The target was a bacterial toxin, or possibly one domain of it, and the binder was a nanobody.

Target sequence: MKVFAWSAEKNEKLQRERSISFELVVSQIAAGKILDILEHPDQTRYAGQRLLVVEIDDYAFLVPFIETEQEIFLKTIIPSRKATKKYLKGGK

Starting nanobody: QVQLQESGGGLVQPGGSLRLSCAASGRIDSDDPLGWFRQAPGKGREFVASIIEMYRDTDYTDSVKGRFTISRDNAKNTMYLQMNNLKPEDTATYYCARDVFPFGGNRLDQYDHWGQGTQVTVSS

The two are predicted to dock like this:
């Protein structure tokens, strides 16, 4: 079973600026709150990245990640109005 | 600290075009959601368009789809709103902002770093 990993610096920035953390994302994944898994639409700049679409508190978040043999490395956590509308009916 | 400043508004005839700019005085990452909002006299502030550069994700309110295009120039730290085929209903003060409050849906208190706004007037 692979482990989740992330940048501690990025996690601090996300907590400070977006009130969200990678630990919260992992808890939502463990709770079965993955809405979809997508390829990153910009493979030129972000080759090999895929996106988890994760529900947190009735909102959808995009979580880009790279998977290796040893780990799932989470890159960032992005709130998405478009994904909320598409996957969750209450996200205006 | 990030500050946003809108420019490019003006008076234009119906069918005309304007390009609004939103310059940032600080780092805005490619994964920061940015948006344009507008407020007509006597109305609340309404969503116009949003962009998440890293994901190449854009969204528009229905009334502007096909007429407005949001874009971002990371090298200039500037977001743009190209407005074509303008209508009197587009008359409003336009604001740019960063979406930093992911909980609570898409309410206005979910955005920060609002600028002072730029006036767009489409004469009818």
């Amino acid at each position: 079973m692979k482990v989740f990993a992330w940048s501690a610096e990025k996690n601090e920035k996300l907590q400070r600026e977006r009130s969200i953390s990678f630990e919260l994302v992992v808890s939502q994944i463990a709770a079965g709150k993955i809405l979809d898994i997508l390829e990153h639409p910009d493979q030129t700049r972000y080759a090999g990245q895929r996106l988890l679409v994760v529900e947190i508190d009735d909102y959808a978040f995009l979580v880009p990640f790279i998977e290796t043999e040893q780990e799932i490395f989470l890159k960032t956590i992005i709130p998405s109005r478009k994904a909320t509308k598409k996957y969750l009916k209450g996200g205006k | 600290q990030v500050q946003l400043q809108e420019s490019g508004g003006g008076l234009v005839q119906p069918g005309g075009s304007l390009r609004l700019s939103c310059a940032a005085s600080g780092r805005i990452d490619s994964d920061d959601p940015l948006g344009w909002f507008r407020q007509a006299p006597g109305k609340g502030r309404e969503f116009v368009a949003s962009i998440i550069e890293m994901y190449r994700d854009t969204d528009y309110t229905d009334s502007v789809k096909g007429r407005f295009t949001i874009s971002r120039d990371n090298a200039k730290n500037t977001m743009y709103l190209q407005m074509n085929n303008l209508k009197p209903e587009d008359t409003a003060t336009y604001y740019c902002a960063r979406d930093v409050f992911p909980f609570g849906g898409n309410r206005l208190d979910q955005y920060d770093h609002w600028g002072q706004g730029t006036q767009v007037t489409v004469s009818s």

The site combined charged helical residues such as the toxin's R18, R81 and K82, hydrophobic strand residues such as L51, F61 and L62, and neighboring loops. Numbering runs sequentially along each chain, not by an antibody scheme. All structures were computer models, and the effects on binding were predicted from them, not measured.

## Step 1: Position 102

We begin in CDR3, with P to R at position 102. The proline only grazed the toxin's Y59. The edit was predicted to destabilize the complex and was dropped. No reliable pose emerged, though proline may have helped shape the loop.

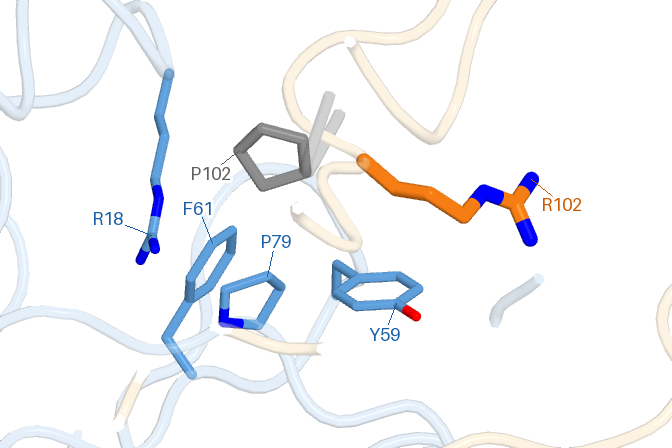
P to R at 102 near the toxin's Y59 and F61, with the old side chain gray, the new orange and target residues blue. In every panel, a dashed line is a polar contact in that particular model; the text goes by what most predictions agree on, which may be fewer bonds.

## Step 2: Position 59

In CDR2, D to S at position 59 replaced an aspartate paired with the toxin's K85. Destabilization was predicted. The variant could not be placed confidently, but losing a salt bridge is a plausible cause.

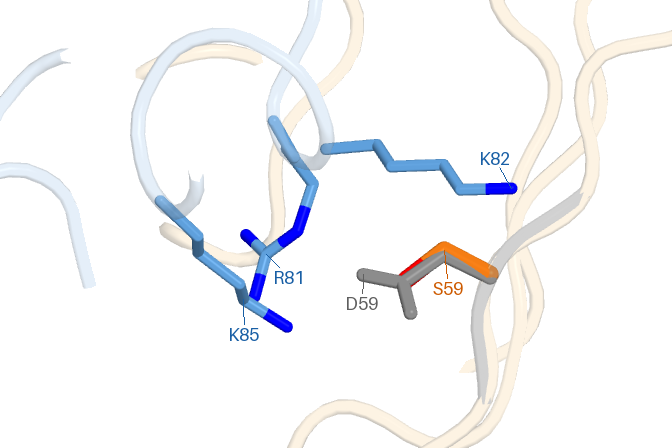
D to S at 59 beside the toxin's R81, K82 and K85.

## Step 3: Position 104

G to S at position 104 changed a residue with no steady hold on the toxin. It was predicted to stabilize the complex and entered the working design. Serine made no lasting contact either, and shifts elsewhere were mixed, so the contacts don't explain the gain.

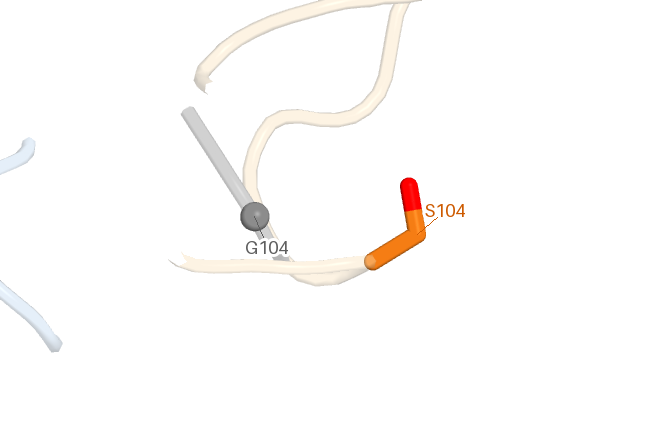
G to S at 104, with no toxin residue close enough to draw.

## Step 4: Position 101

Next came F to E at position 101, whose ring rested on the toxin's P79. The prediction was a much less stable complex, with no dependable pose. A charge was probably a poor substitute for nonpolar packing.

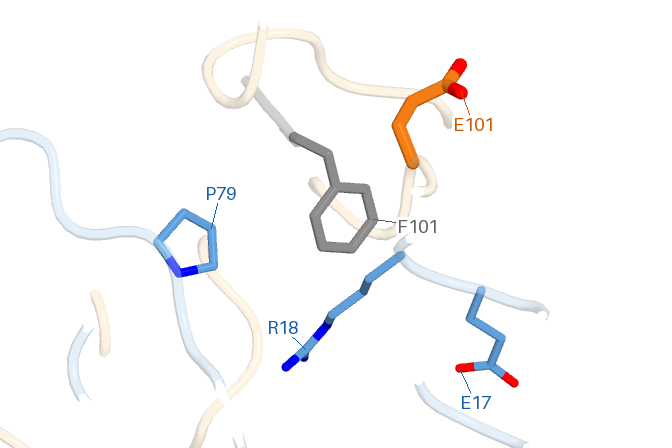
F to E at 101 near the toxin's E17, R18 and P79.

## Step 5: Positions 56, 59 and 102

This step combined R to I at position 56, D to W at 59 and P to H at 102. The arginine and aspartate formed salt bridges with the toxin's D42 and K85 respectively, and the proline lay against its Y59. Together the edits were predicted to destabilize the complex strongly. The pose was uncertain; removing both charge pairs may have contributed.

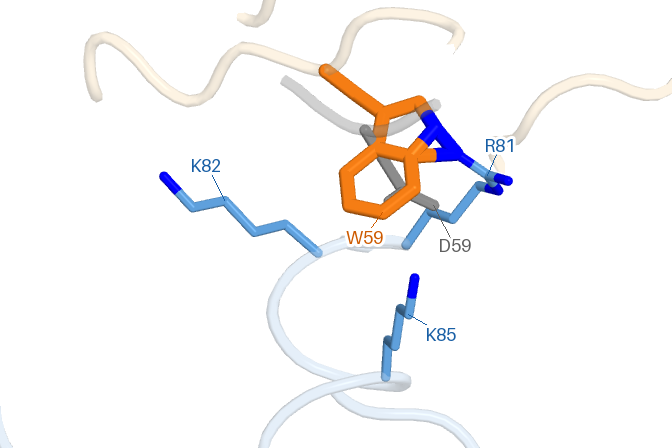
D to W at 59 beside the toxin's R81, K82 and K85.

## Step 6: Position 103

F to H at position 103 altered a ring touching the toxin's S19, L24, I56 and D57. The complex was predicted to lose stability. Histidine kept L24 and hydrogen-bonded to the backbone of S19, but lost I56 and D57, suggesting that this patch preferred the larger, less polar ring.

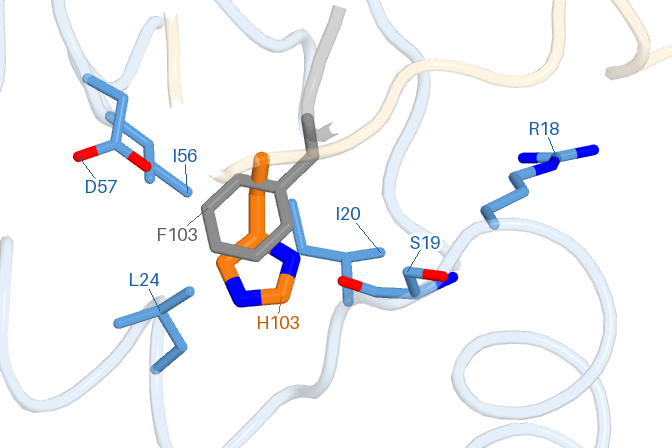
F to H at 103 among the toxin's S19, L24, I56 and D57.

## Step 7: Positions 50, 52 and 55

Here the edits were S to N at position 50, I to V at 52 and Y to R at 55. On the toxin, serine brushed R81, isoleucine met I78 and S80, and tyrosine contacted H40, L51, P64 and I78. Severe destabilization was predicted, without a trustworthy pose. Arginine may have suited that largely hydrophobic patch poorly, although its effect was not isolated.

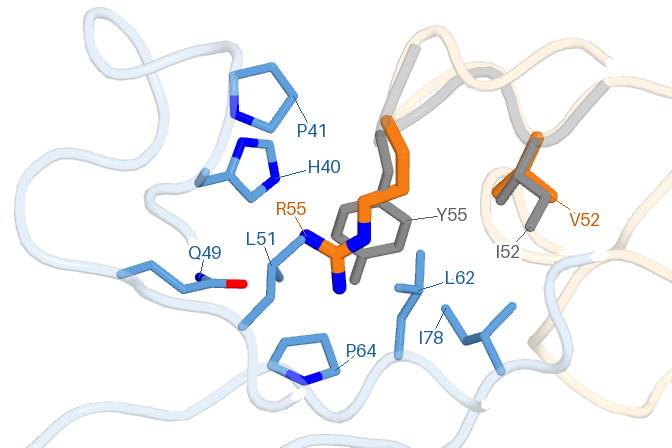
Y to R at 55 and I to V at 52 near the toxin's L51, P64 and I78.

## Step 8: Positions 50, 52 and 103

S to F at position 50 came with I to A at 52 and F to L at 103. The old residues lay, respectively, just against the toxin's R81, on its I78 and S80, and on its patch around I56. The set was predicted to destabilize the complex greatly. No convincing pose was found, but shrinking two hydrophobic side chains could have cost packing.

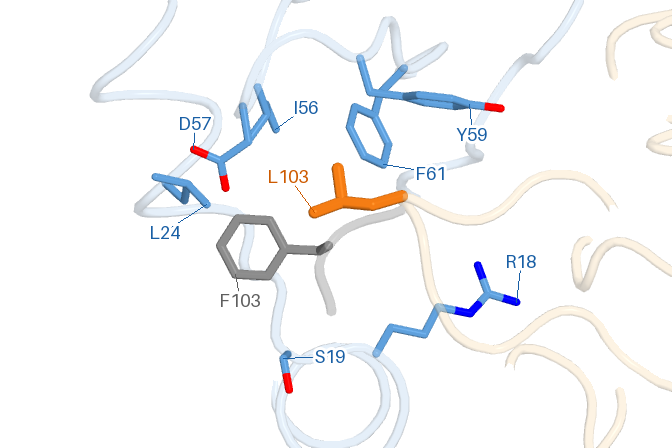
F to L at 103 near the toxin's L24, I56 and F61.

## Step 9: Positions 50, 55 and 57

This step joined S to L at position 50, Y to A at 55 and D to E at 57. Serine skimmed the toxin's R81, tyrosine covered its L51 patch, and aspartate hydrogen-bonded to its S80 and touched K82. The edits were predicted to stabilize the complex greatly, and all were carried forward.

Leucine packed against R81, while glutamate kept the S80 bond and added hydrogen bonds to the backbone of R81 and K82. Alanine hardly reached the toxin's P41 and L62. Longer reach at 50 and 57 may have helped, but no single edit can take the credit.

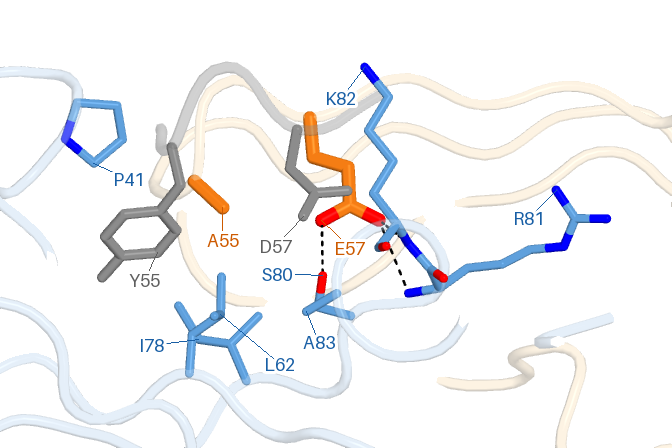
D to E at 57 and Y to A at 55 near the toxin's L62, S80, R81 and K82.

## Step 10: Position 57

E to Y at position 57 replaced the glutamate bonded to the toxin's S80, R81 and K82. A large loss of stability was predicted. The pose was unresolved, but tyrosine probably could not reproduce a carboxylate's hydrogen bonds.

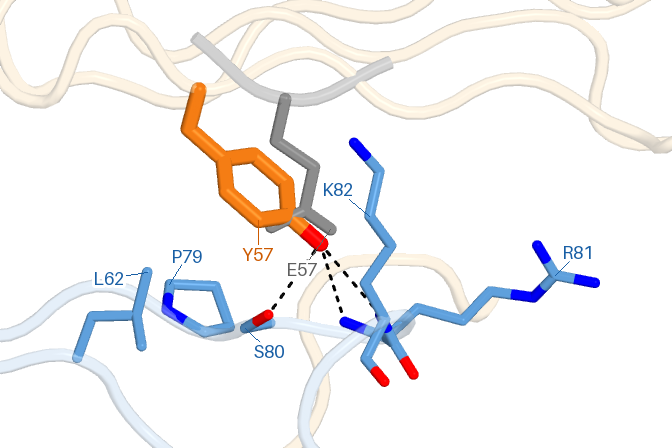
E to Y at 57 beside the toxin's S80, R81 and K82.

## Step 11: Position 33

In CDR1, P to L at position 33 changed a residue seated on the toxin's P79. This was predicted to destabilize the complex sharply. Leucine scarcely touched P79, so proline's compact ring and rigid backbone may both have mattered.

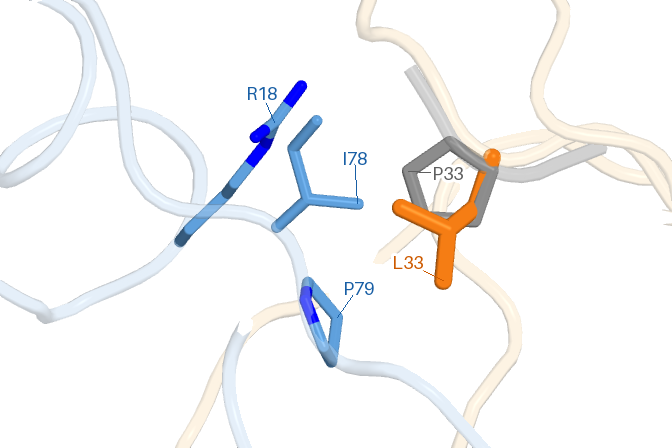
P to L at 33 near the toxin's I78 and P79.

## Step 12: Position 103

For F to V at position 103, the ring now only brushed the toxin's D57 and Y59. The predicted effect was destabilizing. Valine kept no steady contact, probably because it was too short.

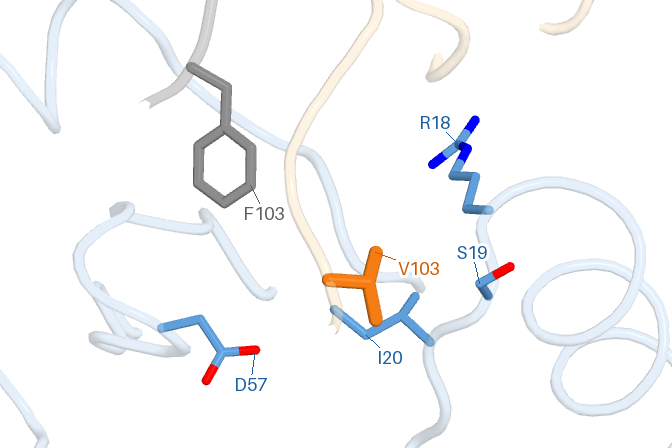
F to V at 103 near the toxin's S19, I20 and D57.

## Step 13: Position 55

A to M at position 55 lengthened a side chain in faint contact with the toxin's P41 and L62. The edit was predicted to stabilize the complex and joined the working design. Methionine packed against both, plus the toxin's H40, L51 and I78. Its flexible, nonpolar chain likely filled space that alanine left empty.

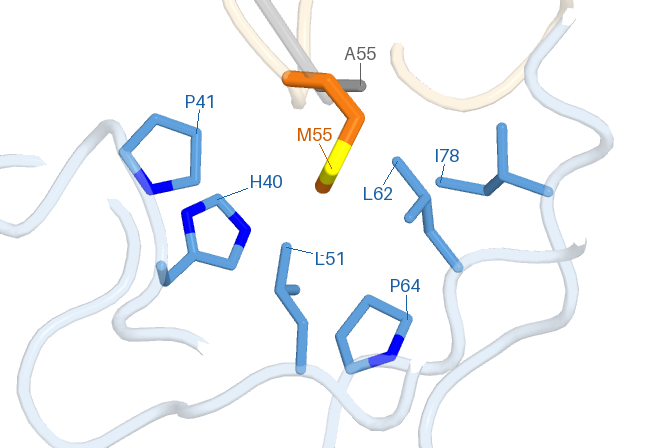
A to M at 55 among the toxin's H40, P41, L51, L62 and I78.

## Step 14: Position 101

F to Y at position 101 added a hydroxyl to a ring nestled among the toxin's R18, Y59, F61 and P79. Predicted stability was essentially unchanged, and phenylalanine stayed. Tyrosine traded packing on R18 for a hydrogen bond to its backbone, apparently an even exchange.

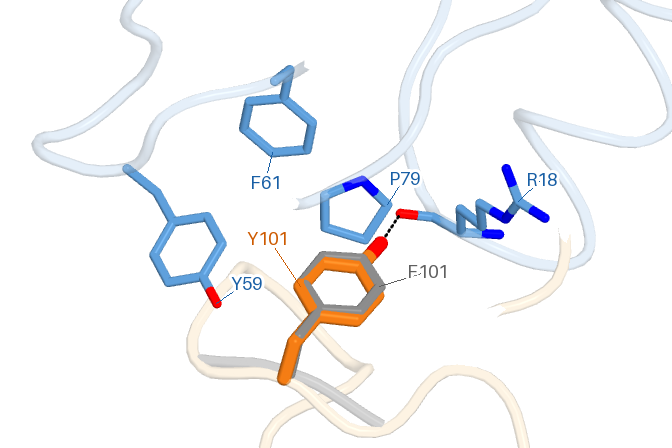
F to Y at 101 among the toxin's R18, Y59, F61 and P79.

## Step 15: Position 99

D to R at position 99 reversed a charge that paired with the toxin's R18 but also sat near its E17. The reversal was predicted to destabilize the complex. Arginine reached the toxin's Y59 and P79, hydrogen-bonding to the former, which apparently did not repay the lost salt bridge.

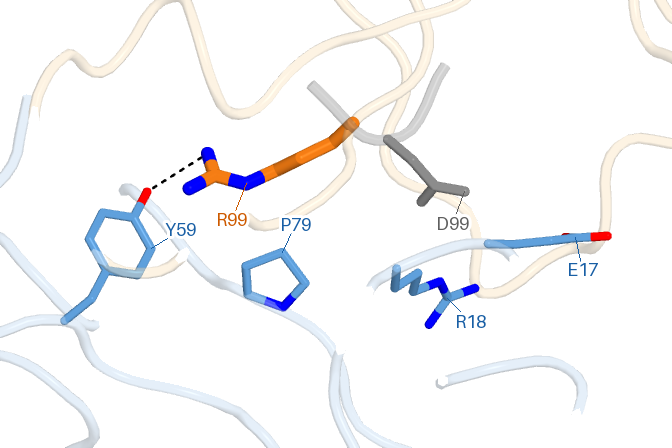
D to R at 99 near the toxin's E17, R18, Y59 and P79.

## Step 16: Positions 53, 55 and 101

E to D at position 53 accompanied M to Y at 55 and F to W at 101. Glutamate paired with the toxin's R45, methionine filled its L51 patch, and phenylalanine sat by its Y59 and F61. The complex was predicted to be far less stable.

Aspartate kept R45, but tyrosine lost the toxin's H40 and P41 while gaining P64 and a bond to the L62 backbone. Tryptophan lost Y59, and the binder's F103 left the toxin's I20 and I56. The bulkier rings may have disturbed the fit, though neither was tested alone.

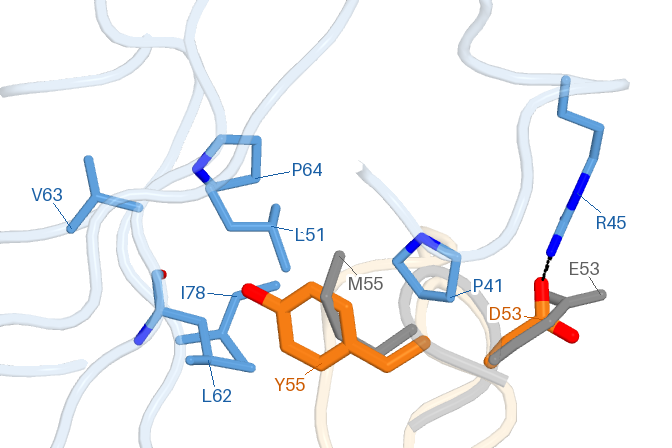
M to Y at 55 and E to D at 53 near the toxin's R45, L51, L62 and P64.

## Step 17: Position 55

M to D at position 55 changed the residue lying across the toxin's L51, L62 and I78. Heavy destabilization was predicted. The pose was doubtful, but burying a carboxylate among nonpolar groups would likely be costly.

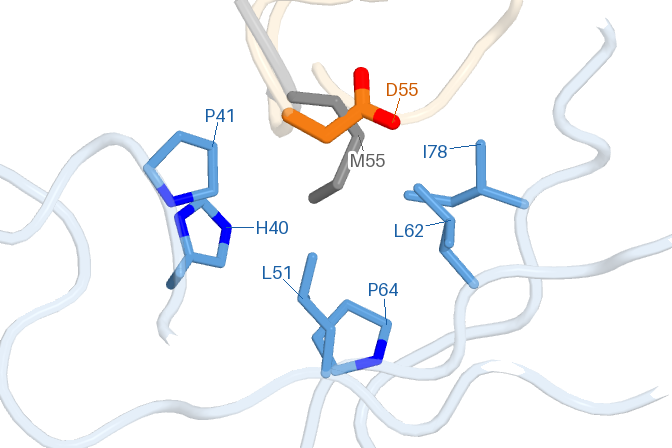
M to D at 55 near the toxin's L51, L62 and I78.

## Step 18: Positions 29, 50 and 103

D to N at position 29 was combined with L to F at 50 and F to I at 103. Aspartate paired with the toxin's K13, leucine leaned on its R81, and phenylalanine touched its I20, I56, D57 and F61. The combination was predicted to destabilize the complex substantially. The new ring kept R81, but asparagine lost the salt bridge and isoleucine made no steady contact. Either loss could have contributed.

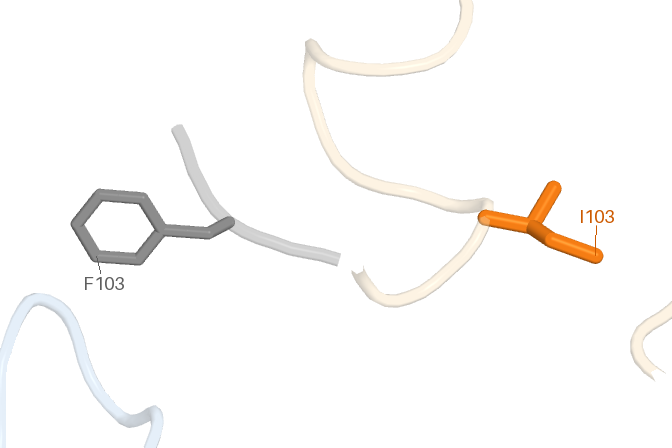
F to I at 103, with no toxin residue close enough to draw.

## The final design and its lessons

The best design came from step 13 and differed from the start by L50, M55, E57 and S104. It was predicted to form a far more stable complex, with a confidently modelled interface.

Final sequence: QVQLQESGGGLVQPGGSLRLSCAASGRIDSDDPLGWFRQAPGKGREFVALIIEMMRETDYTDSVKGRFTISRDNAKNTMYLQMNNLKPEDTATYYCARDVFPFSGNRLDQYDHWGQGTQVTVSS

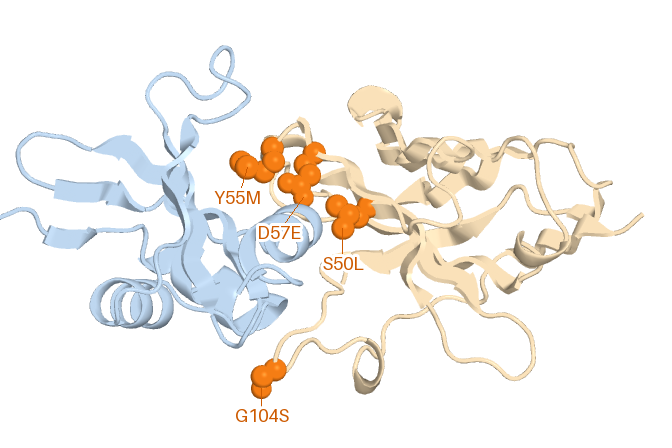
The final complex, toxin pale blue and nanobody pale orange, with changed side chains as orange spheres.

For this toxin, the predictions favored acidic binder residues facing its positive charges: D59 toward R81 and K85, and D99 toward R18. The binder's D29, D31 and E53 made similar pairs, though none was tested alone. Glutamate at 57 suited the toxin's S80 and adjacent backbone.

They also favored well-fitted nonpolar side chains: methionine at 55, phenylalanine or tyrosine at 101, phenylalanine at 103, and proline at 33 and 102. Leucine at 50 helped only as part of a set, if at all, and the predicted benefit of serine at 104 remained unexplained. The changes to avoid were charges at 55 or 101, smaller side chains at 103, tyrosine at 57, and losing the acids at 59 or 99.